Q: The target is phosphatase YidA from Lactobacillus helveticus: MAIKFIALDTDGTLLDSNGKILPSTKIAVKKALEQGIKVALCSGRPIAGLKHFMDELGIVGPNQYAVTLNGAITRTADGQVMTEDLVSNRLYRKMFAFGKKHHIPFNIVSPDSKIITGDHDVDLMVYTQAYENSATLYIRQPDELPADFEIAKGCFVGKEELIDQWEEIRVNRQKRNHSLSKLRSEPNELE

The starting binder is: SDDDTLTIVIIMAPSGDSPEADERADEKIMHFIHILLKIFGLSLDSILSVDVSEDPGDIVRTIVTVETPDGPVIIIALRRRIRR

The predicted pose of the binder on its target:
């Protein structure tokens, strides 16, 4: 069997502690591409935050790939969406309401890489996220968006563990569609 | 281009130095395997086997074999085992 596809985890594998790609890694990736091997970056970043690394490595065109937002959106290197695994509007609204209730700044990443918050007092970290990812920042309430609007990623500022809990709930609901099992409570679902 | 067999290699360094970091690394590997199957139009229902082994040098190797109408697909994931 011959190797046809290589997937590289970005943070801690591709990038050094300074956020730069090692020269030896560049050489190795370019040699793989020359042999006709496909190389994909896998990351929690939106595509806007990966594009410059892909260009640096020579990962370009309709037959190369990026796995963005931890798999929420997978794209070709020239921008065509291949797969989506988005958060439903209903779950988005629950997260928004949770953030409002507990006074935790909340923002999301849209499928087209926009940063959207419903907080008119925009937290510094929401601004910083938009700046660092070269993303446009929007202030919109859920009711100002399409009724079926889905999100790629949510962020509770300073409470990253809450996102892990909400992701676990989402994944477990997908698994339960195929088997009968005890329901799992939502995080912090008391009262 | 004349070979219908795909071999997909995933290389991941685990974060942290705890058993929980090992579990998160395995979960991340399975998550990326699922995404890679979707890219090629495959599903988890096509998986024939999952073999996990420990190689010398603290390497954990996961081999997923998938049977498809277009030929076999072999997915190999490599990570380091966490040491204390």
């Amino acid at each position: 069997m011959a190797i046809k596809f290589i997937a590289l985890d970005t943070d801690g594998t591709l990038l050094d502690s300074n956020g730069k790609i090692l020269p030896s890694t560049k050489i190795a990736v370019k040699k793989a591409l020359e042999q006709g091997i496909k190389v994909a970056l896998c990351s929690g970043r939106p595509i806007a935050g990966l594009k410059h690394f892909m260009d640096e490595l020579g990962i370009v065109g309709p037959n190369q790939y990026a796995v963005t937002l931890n798999g929420a959106i997978t794209r070709t290197a020239d921008g065509q969406v291949m797969t989506e695994d988005l958060v439903s509007n209903r779950l988005y609204r629950k997260m928004f309401a949770f953030g409002k209730k507990h006074h935790i700044p909340f923002n999301i990443v849209s499928p087209d890489s926009k940063i959207i918050t419903g907080d008119h007092d925009v937290d510094l970290m929401v601004y910083t996220q938009a700046y660092e990812n070269s993303a446009t920042l929007y202030i919109r309430q859920p009711d100002e968006l399409p009724a079926d609007f889905e999100i790629a990623k949510g962020c509770f500022v300073g409470k990253e563990e809450l996102i892990d809990q909400w992701e676990e709930i989402r994944v477990n609901r997908q698994k339960r569609n195929h088997s009968l099992s005890k329901l799992r409570s939502e995080p912090n679902e008391l009262e | 281009s004349d070979d219908d067999t795909l071999t997909i290699v995933i290389i991941m360094a685990p974060s942290g130095d705890s058993p929980e970091a090992d579990e998160r690394a395995d979960e991340k590997i399975m998550h990326f395997i699922h995404i890679l199957l979707k890219i090629f139009g495959l599903s988890l229902d096509s998986i024939l086997s999952v073999d996990v082994s420990e190689d010398p040098g603290d390497i954990v190797r996961t081999i997923v074999t998938v049977e498809t109408p277009d030929g076999p697909v072999i997915i190999i994931a490599l990570r380091r085992r966490i040491r204390r």

A: None of these binders has been made or tested; the structures and effects on binding are all predictions.

Q: Is a binder mutant with lysine in place of Ile11, tyrosine in place of Leu36 and methionine in place of Ile74 favourable or unfavourable for binding?

A: Unfavourable, by prediction, so the starting design remains the baseline. There, Ile11 on the first strand grazes the target's Ala7, Asp9 and Thr13, Leu36 on the helix rests against target Phe5, and Ile74 on the fourth strand meets target Met1. The mutant has no reliable bound arrangement, leaving the responsible substitution unclear.

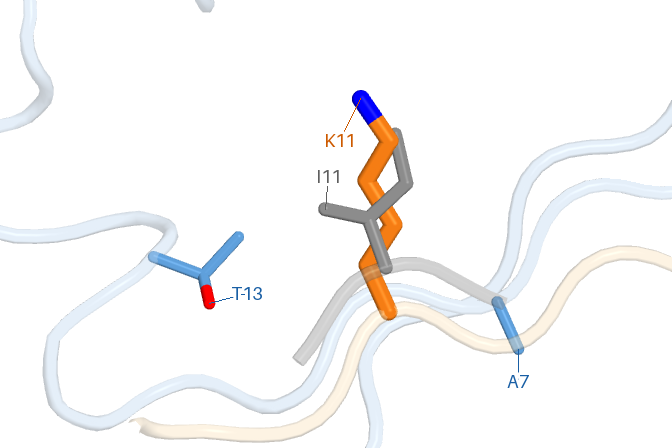
Lysine in place of Ile11 near target Ala7 and Thr13, with the old side chain gray, the new one orange and target residues blue. Each close-up shows one of several predicted models, with close polar atoms joined by dashes; the text goes by what most predictions agree on, which may be fewer bonds.

Q: Is binding better with valine in place of Ala13, tyrosine in place of Phe32 and leucine in place of Phe40?

A: Not better; it is predicted to be about unchanged, and the baseline stays. On the helix, Tyr32 keeps phenylalanine's contact with target Cys42 and adds a hydrogen bond to target Asp9, but Leu40 loses the contact with target Phe5. Loop residue 13 only skims the target either way. The gain and loss may cancel.

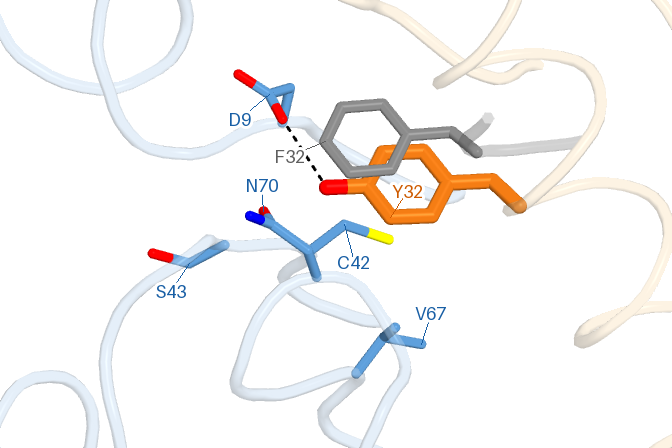
Tyrosine in place of Phe32, with target Asp9, Cys42, Val67 and Asn70.

Q: Does phenylalanine in place of Ile10, with asparagine in place of Lys28, improve binding?

A: No, it is predicted to be roughly neutral, and neither is kept. Ile10 on the first strand scarcely reaches target Ala7, whereas the larger ring lies against both Ala7 and Cys42. Uncharged Asn28 on the helix gives up lysine's salt bridge to target Asp9. Either that bridge matters little or the extra packing compensates.

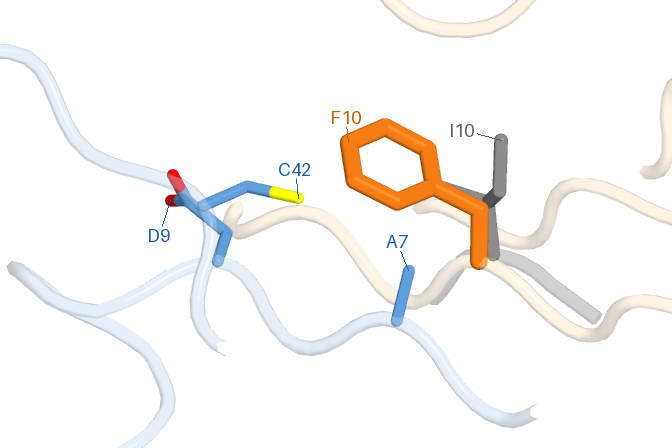
Phenylalanine in place of Ile10, with target Ala7, Asp9 and Cys42.

Q: Does a mutant with phenylalanine in place of Asp3, proline in place of Met12 and tyrosine in place of Ile39 bind less well than the baseline?

A: Yes, less well by prediction, and it is dropped. In the baseline, loop residue Asp3 brushes target Lys4, Met12 lies against target Asp9, and Ile39 on the helix nestles against target Tyr65 and Thr74. No dependable complex emerges for the mutant. Proline might distort the first strand, or tyrosine might crowd its neighbours.

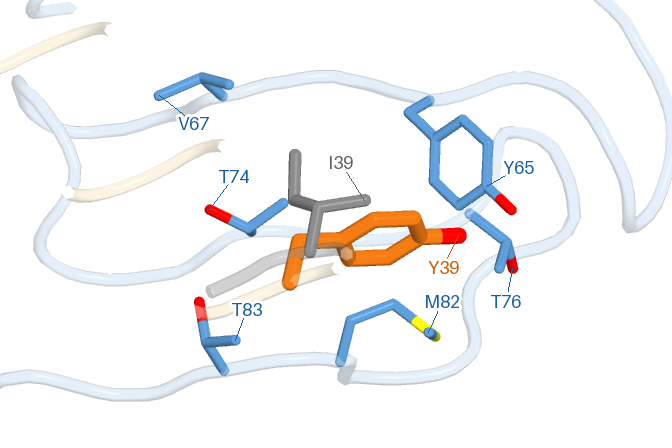
Tyrosine in place of Ile39, overlaid on the baseline pose, with target Tyr65, Val67, Thr74 and Met82.

Q: Do valine in place of Thr7 and lysine in place of Met12 strengthen or weaken the complex?

A: They are predicted to do neither, so the baseline holds. Thr7 touches target Ile3 and forms a backbone hydrogen bond with target Lys4; Val7 meets target Phe5 instead. Lys12 trades contact with target Asp9 for Gly12 and a backbone bond to Thr13. The binder shifts, and its Ile8 and Ile10 form backbone bonds to the target, suggesting a comparable alternative strand pairing.

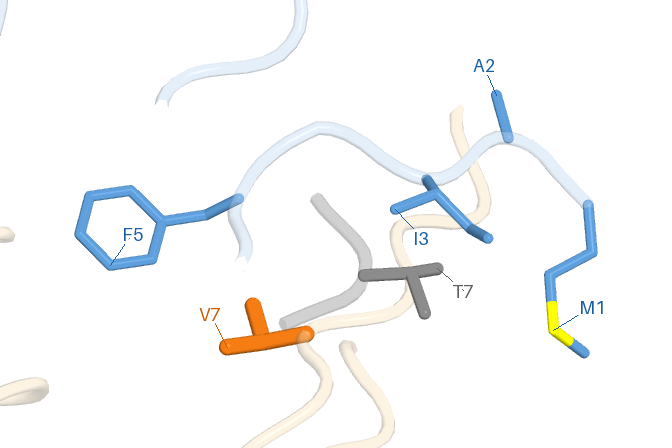
Valine in place of Thr7, with target Met1, Ala2, Ile3 and Phe5.

Q: Would you expect glycine in place of Ala13 and arginine in place of Ile39 to destabilise the complex?

A: Yes, it is likely destabilised, and both are discarded. Ala13 only skims target Gly12 and Thr13, while Ile39 sits against target Tyr65 and Thr74. The mutant finds no convincing placement. Burying arginine's charge could be costly, and both mutants that replace Ile39 fare worse, although neither changes it alone.

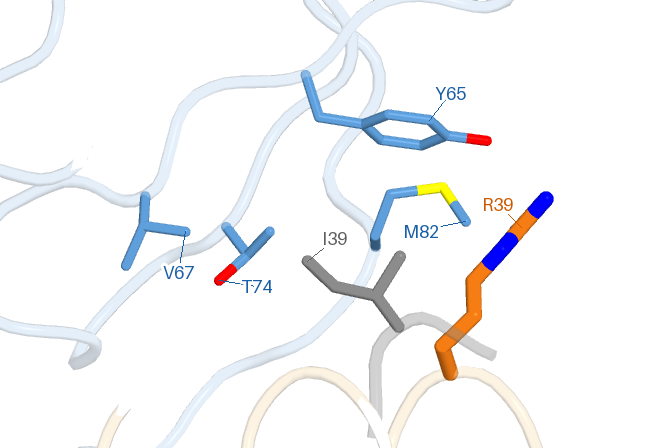
Arginine in place of Ile39, overlaid on the baseline pose, with target Tyr65, Val67, Thr74 and Met82.

Q: Are tyrosine in place of Ile8 and isoleucine in place of Met12 favourable or unfavourable?

A: Neither; the prediction looks neutral, and the baseline is unchanged. Ile8's packing against target Phe5 and Met12's against target Asp9 both dwindle to glancing contacts as the binder shifts. That this costs so little suggests the first strand depends more on its backbone than on these side chains.

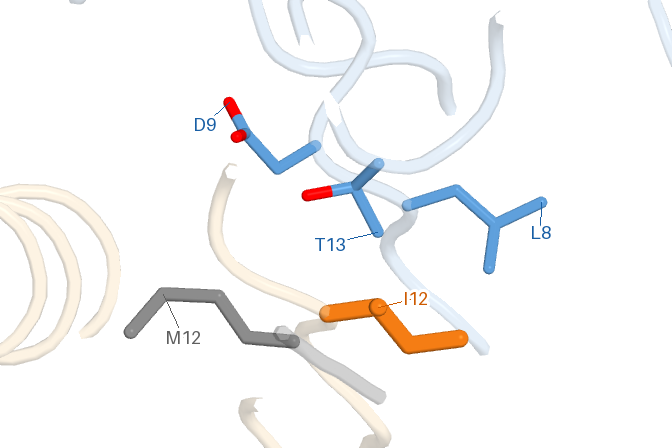
Isoleucine in place of Met12, with target Leu8, Asp9 and Thr13.

Q: Is binding better with isoleucine in place of Val9 and alanine in place of Ile10?

A: Not better; predicted binding stays much the same, and neither carries forward. Ile9, branched like valine and well suited to a strand, preserves the contact with target Ile3 and the backbone bonds to target Phe5 and Ala7. Residue 10 still grazes Ala7. The binder moves, bringing its Asp26 and Ile29 onto target Leu180 but taking its Leu36 off target Phe5.

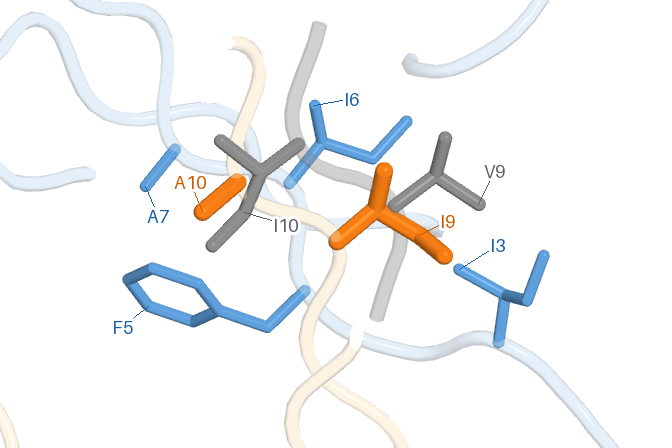
Isoleucine in place of Val9 and alanine in place of Ile10, with target Ile3, Phe5, Ile6 and Ala7.

Q: Does phenylalanine in place of Lys28, with alanine in place of Lys38, improve binding?

A: No, it is predicted to make binding worse, so both are left behind. Lys28 pairs with target Asp9, and Lys38, further along the helix, brushes target Thr83 and Asp85. The mutant yields no trustworthy complex. The Asn28 mutant tolerates losing the salt bridge, so phenylalanine's bulk or the removal of two positive charges near aspartates may matter here.

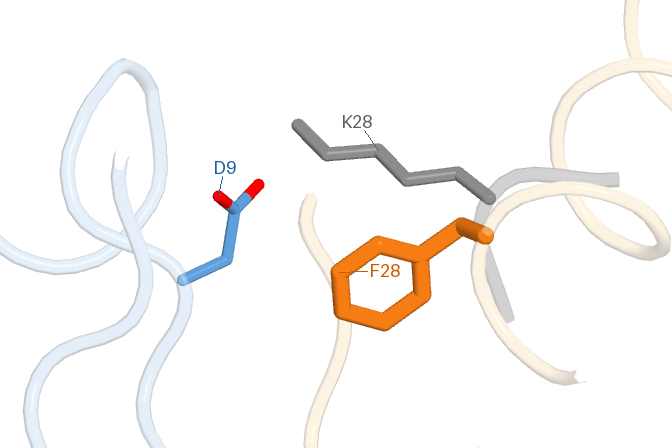
Phenylalanine in place of Lys28, overlaid on the baseline pose, with target Asp9.

Q: Does a mutant with tyrosine in place of Thr7, leucine in place of Phe32 and arginine in place of Lys38 bind less well than the baseline?

A: No, it is predicted to bind better, and it becomes the baseline. Tyr7 keeps threonine's contacts, adds packing on target Met1 and Ala2, and forms another backbone bond, to Ala2. Leu32 retains target Cys42. Where lysine barely reaches, the longer Arg38 lies against target Thr83 and hydrogen-bonds to the backbone of Glu84. These additions plausibly help, but no substitution can be credited individually.

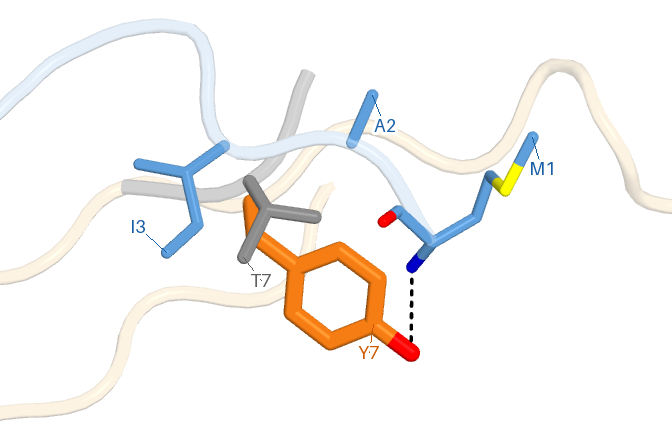
Tyrosine in place of Thr7, with target Met1, Ala2 and Ile3.

Q: Do isoleucine in place of Leu6 and proline in place of His31 strengthen or weaken the complex?

A: They weaken it in the prediction and are not retained. Loop residue 6 rests on target Lys4 either way. His31 hydrogen-bonds to the backbone of target Asn70, whereas Pro31 makes no lasting contact. Proline also tends to kink helices, making it the likelier cause.

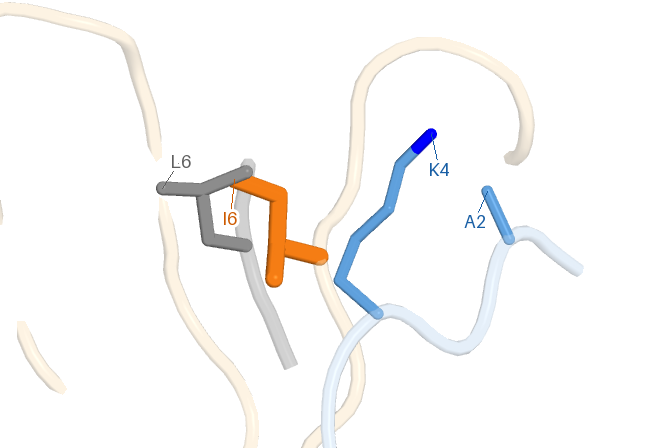
Isoleucine in place of Leu6, with target Ala2 and Lys4.

Q: Would you expect lysine in place of Asp3 and leucine in place of Ile35 to destabilise the complex?

A: Yes, destabilisation is likely, and the baseline stands. Asp3 now just brushes target Met1, while Ile35 on the helix fits against target Val67 and Gly71. The mutant's placement is too uncertain to give contacts. Leucine's different branching may fit poorly, though the charge reversal could also contribute.

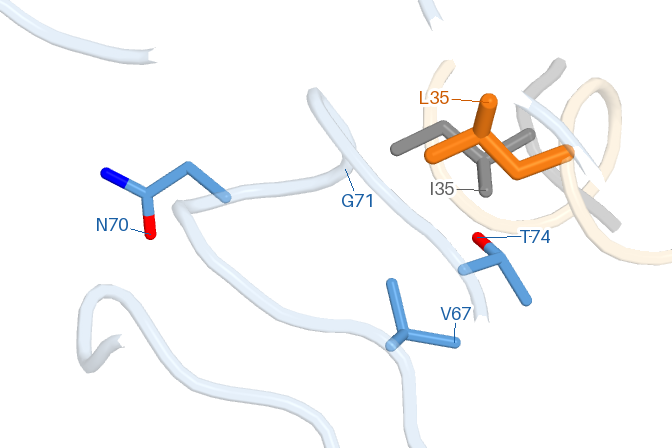
Leucine in place of Ile35, with target Val67, Asn70, Gly71 and Thr74.

Q: Are glutamate in place of Leu36 and proline in place of Arg38 favourable or unfavourable?

A: Unfavourable, as computed, and neither is adopted. Leu36 packs against target Phe5, and Arg38 engages target Thr83 and Glu84. No credible complex is found for the mutant. Glutamate would bring charge to a nonpolar patch, and proline could break the helix; either might suffice.

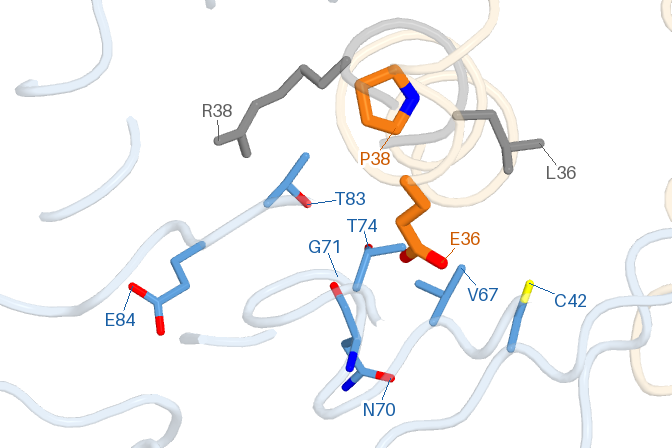
Glutamate in place of Leu36 and proline in place of Arg38, with target Cys42, Val67, Thr83 and Glu84.

Q: Is binding better with threonine in place of Tyr7 and leucine in place of Phe40?

A: Better, yes, by a large predicted margin, making this the new baseline. The restored Thr7 loses target Ala2 but keeps Met1, Ile3 and the backbone bond to Lys4. Leu40 holds onto target Phe5 this time. The binder shifts, setting its Asp26 and Ile29 against target Leu180 and its Leu36 against target Ala7. Smaller side chains may let the helix settle, but Leu40 appears in an earlier neutral mutant, so context probably matters.

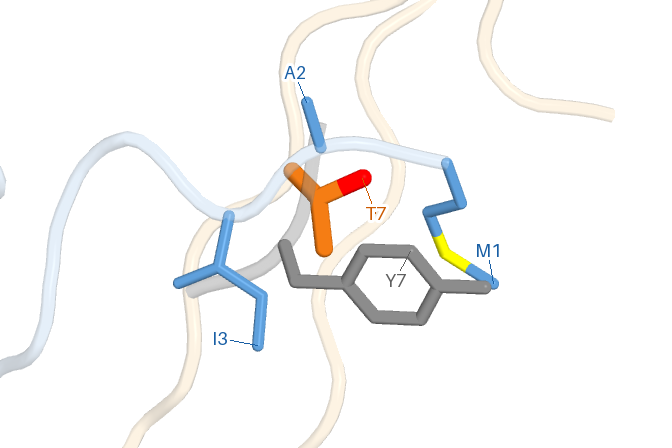
Threonine in place of Tyr7, with target Met1, Ala2 and Ile3.

Q: Does isoleucine in place of Thr5, with valine in place of Asp45, improve binding?

A: Yes, according to the prediction, and both join the baseline. Loop residue 5 grazes target Ala2 before and after. On the second strand, Val45 just reaches target His178, where aspartate has no stable contact. The binder's Ile39 gains target Met82, but its Glu27 comes near target Glu168, a like charge. These contacts do not clearly explain the improvement.

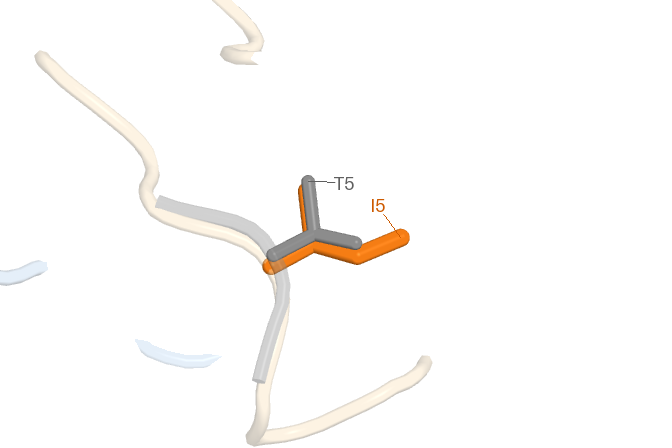
Isoleucine in place of Thr5, with no target residue close enough to draw.

Q: Does a mutant with isoleucine in place of Val45 and glutamate in place of Ser46 bind less well than the baseline?

A: No, it is predicted to bind about as well, and the baseline stays. Both second-strand positions lose their faint contact with target His178, which apparently contributes little.

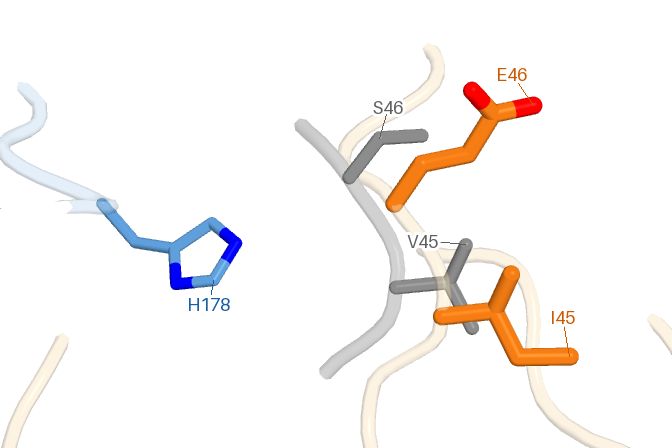
Isoleucine in place of Val45 and glutamate in place of Ser46, with target His178.

Q: Which design is best overall?

A: The one carrying Ile5, Leu32, Arg38, Leu40 and Val45, with Thr7 restored. It is predicted to bind far better than the starting design, with a confidently modelled interface.

Its sequence is: SDDDILTIVIIMAPSGDSPEADERADEKIMHLIHILLRILGLSLVSILSVDVSEDPGDIVRTIVTVETPDGPVIIIALRRRIRR

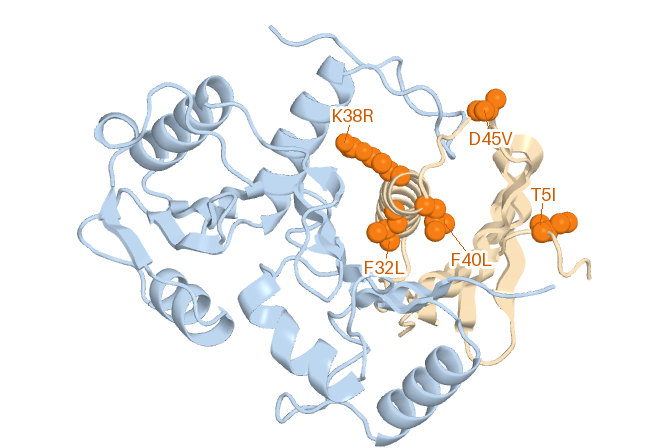
The final complex, with the target pale blue, the binder pale orange and side chains that differ from the start as orange spheres.

Q: What does this target want from a binder?

A: The predictions favour a strand and a helix working together. The binder's Thr7, Val9 and Ile11, all branched residues suited to strands, form backbone bonds along the target's Lys4 to Asp9.

On the helix, they favour medium-sized nonpolar side chains: Leu32 against target Cys42, Ile35 against Val67 and Gly71, Leu36 and Leu40 against Phe5, and Ile39 against Tyr65, Thr74 and Met82. The binder's Ile29, Met30, Val50 and Val64 gather around target Leu180. Polar partners complete the interface, with Lys28 at target Asp9, His31 at Asn70 and Arg38 at Thr83.

They disfavour proline in the helix or pairing strand, charged residues or tyrosine at binder positions 36 and 39, and possibly even leucine at 35. Because every mutant combines substitutions, these preferences for individual positions remain inferences.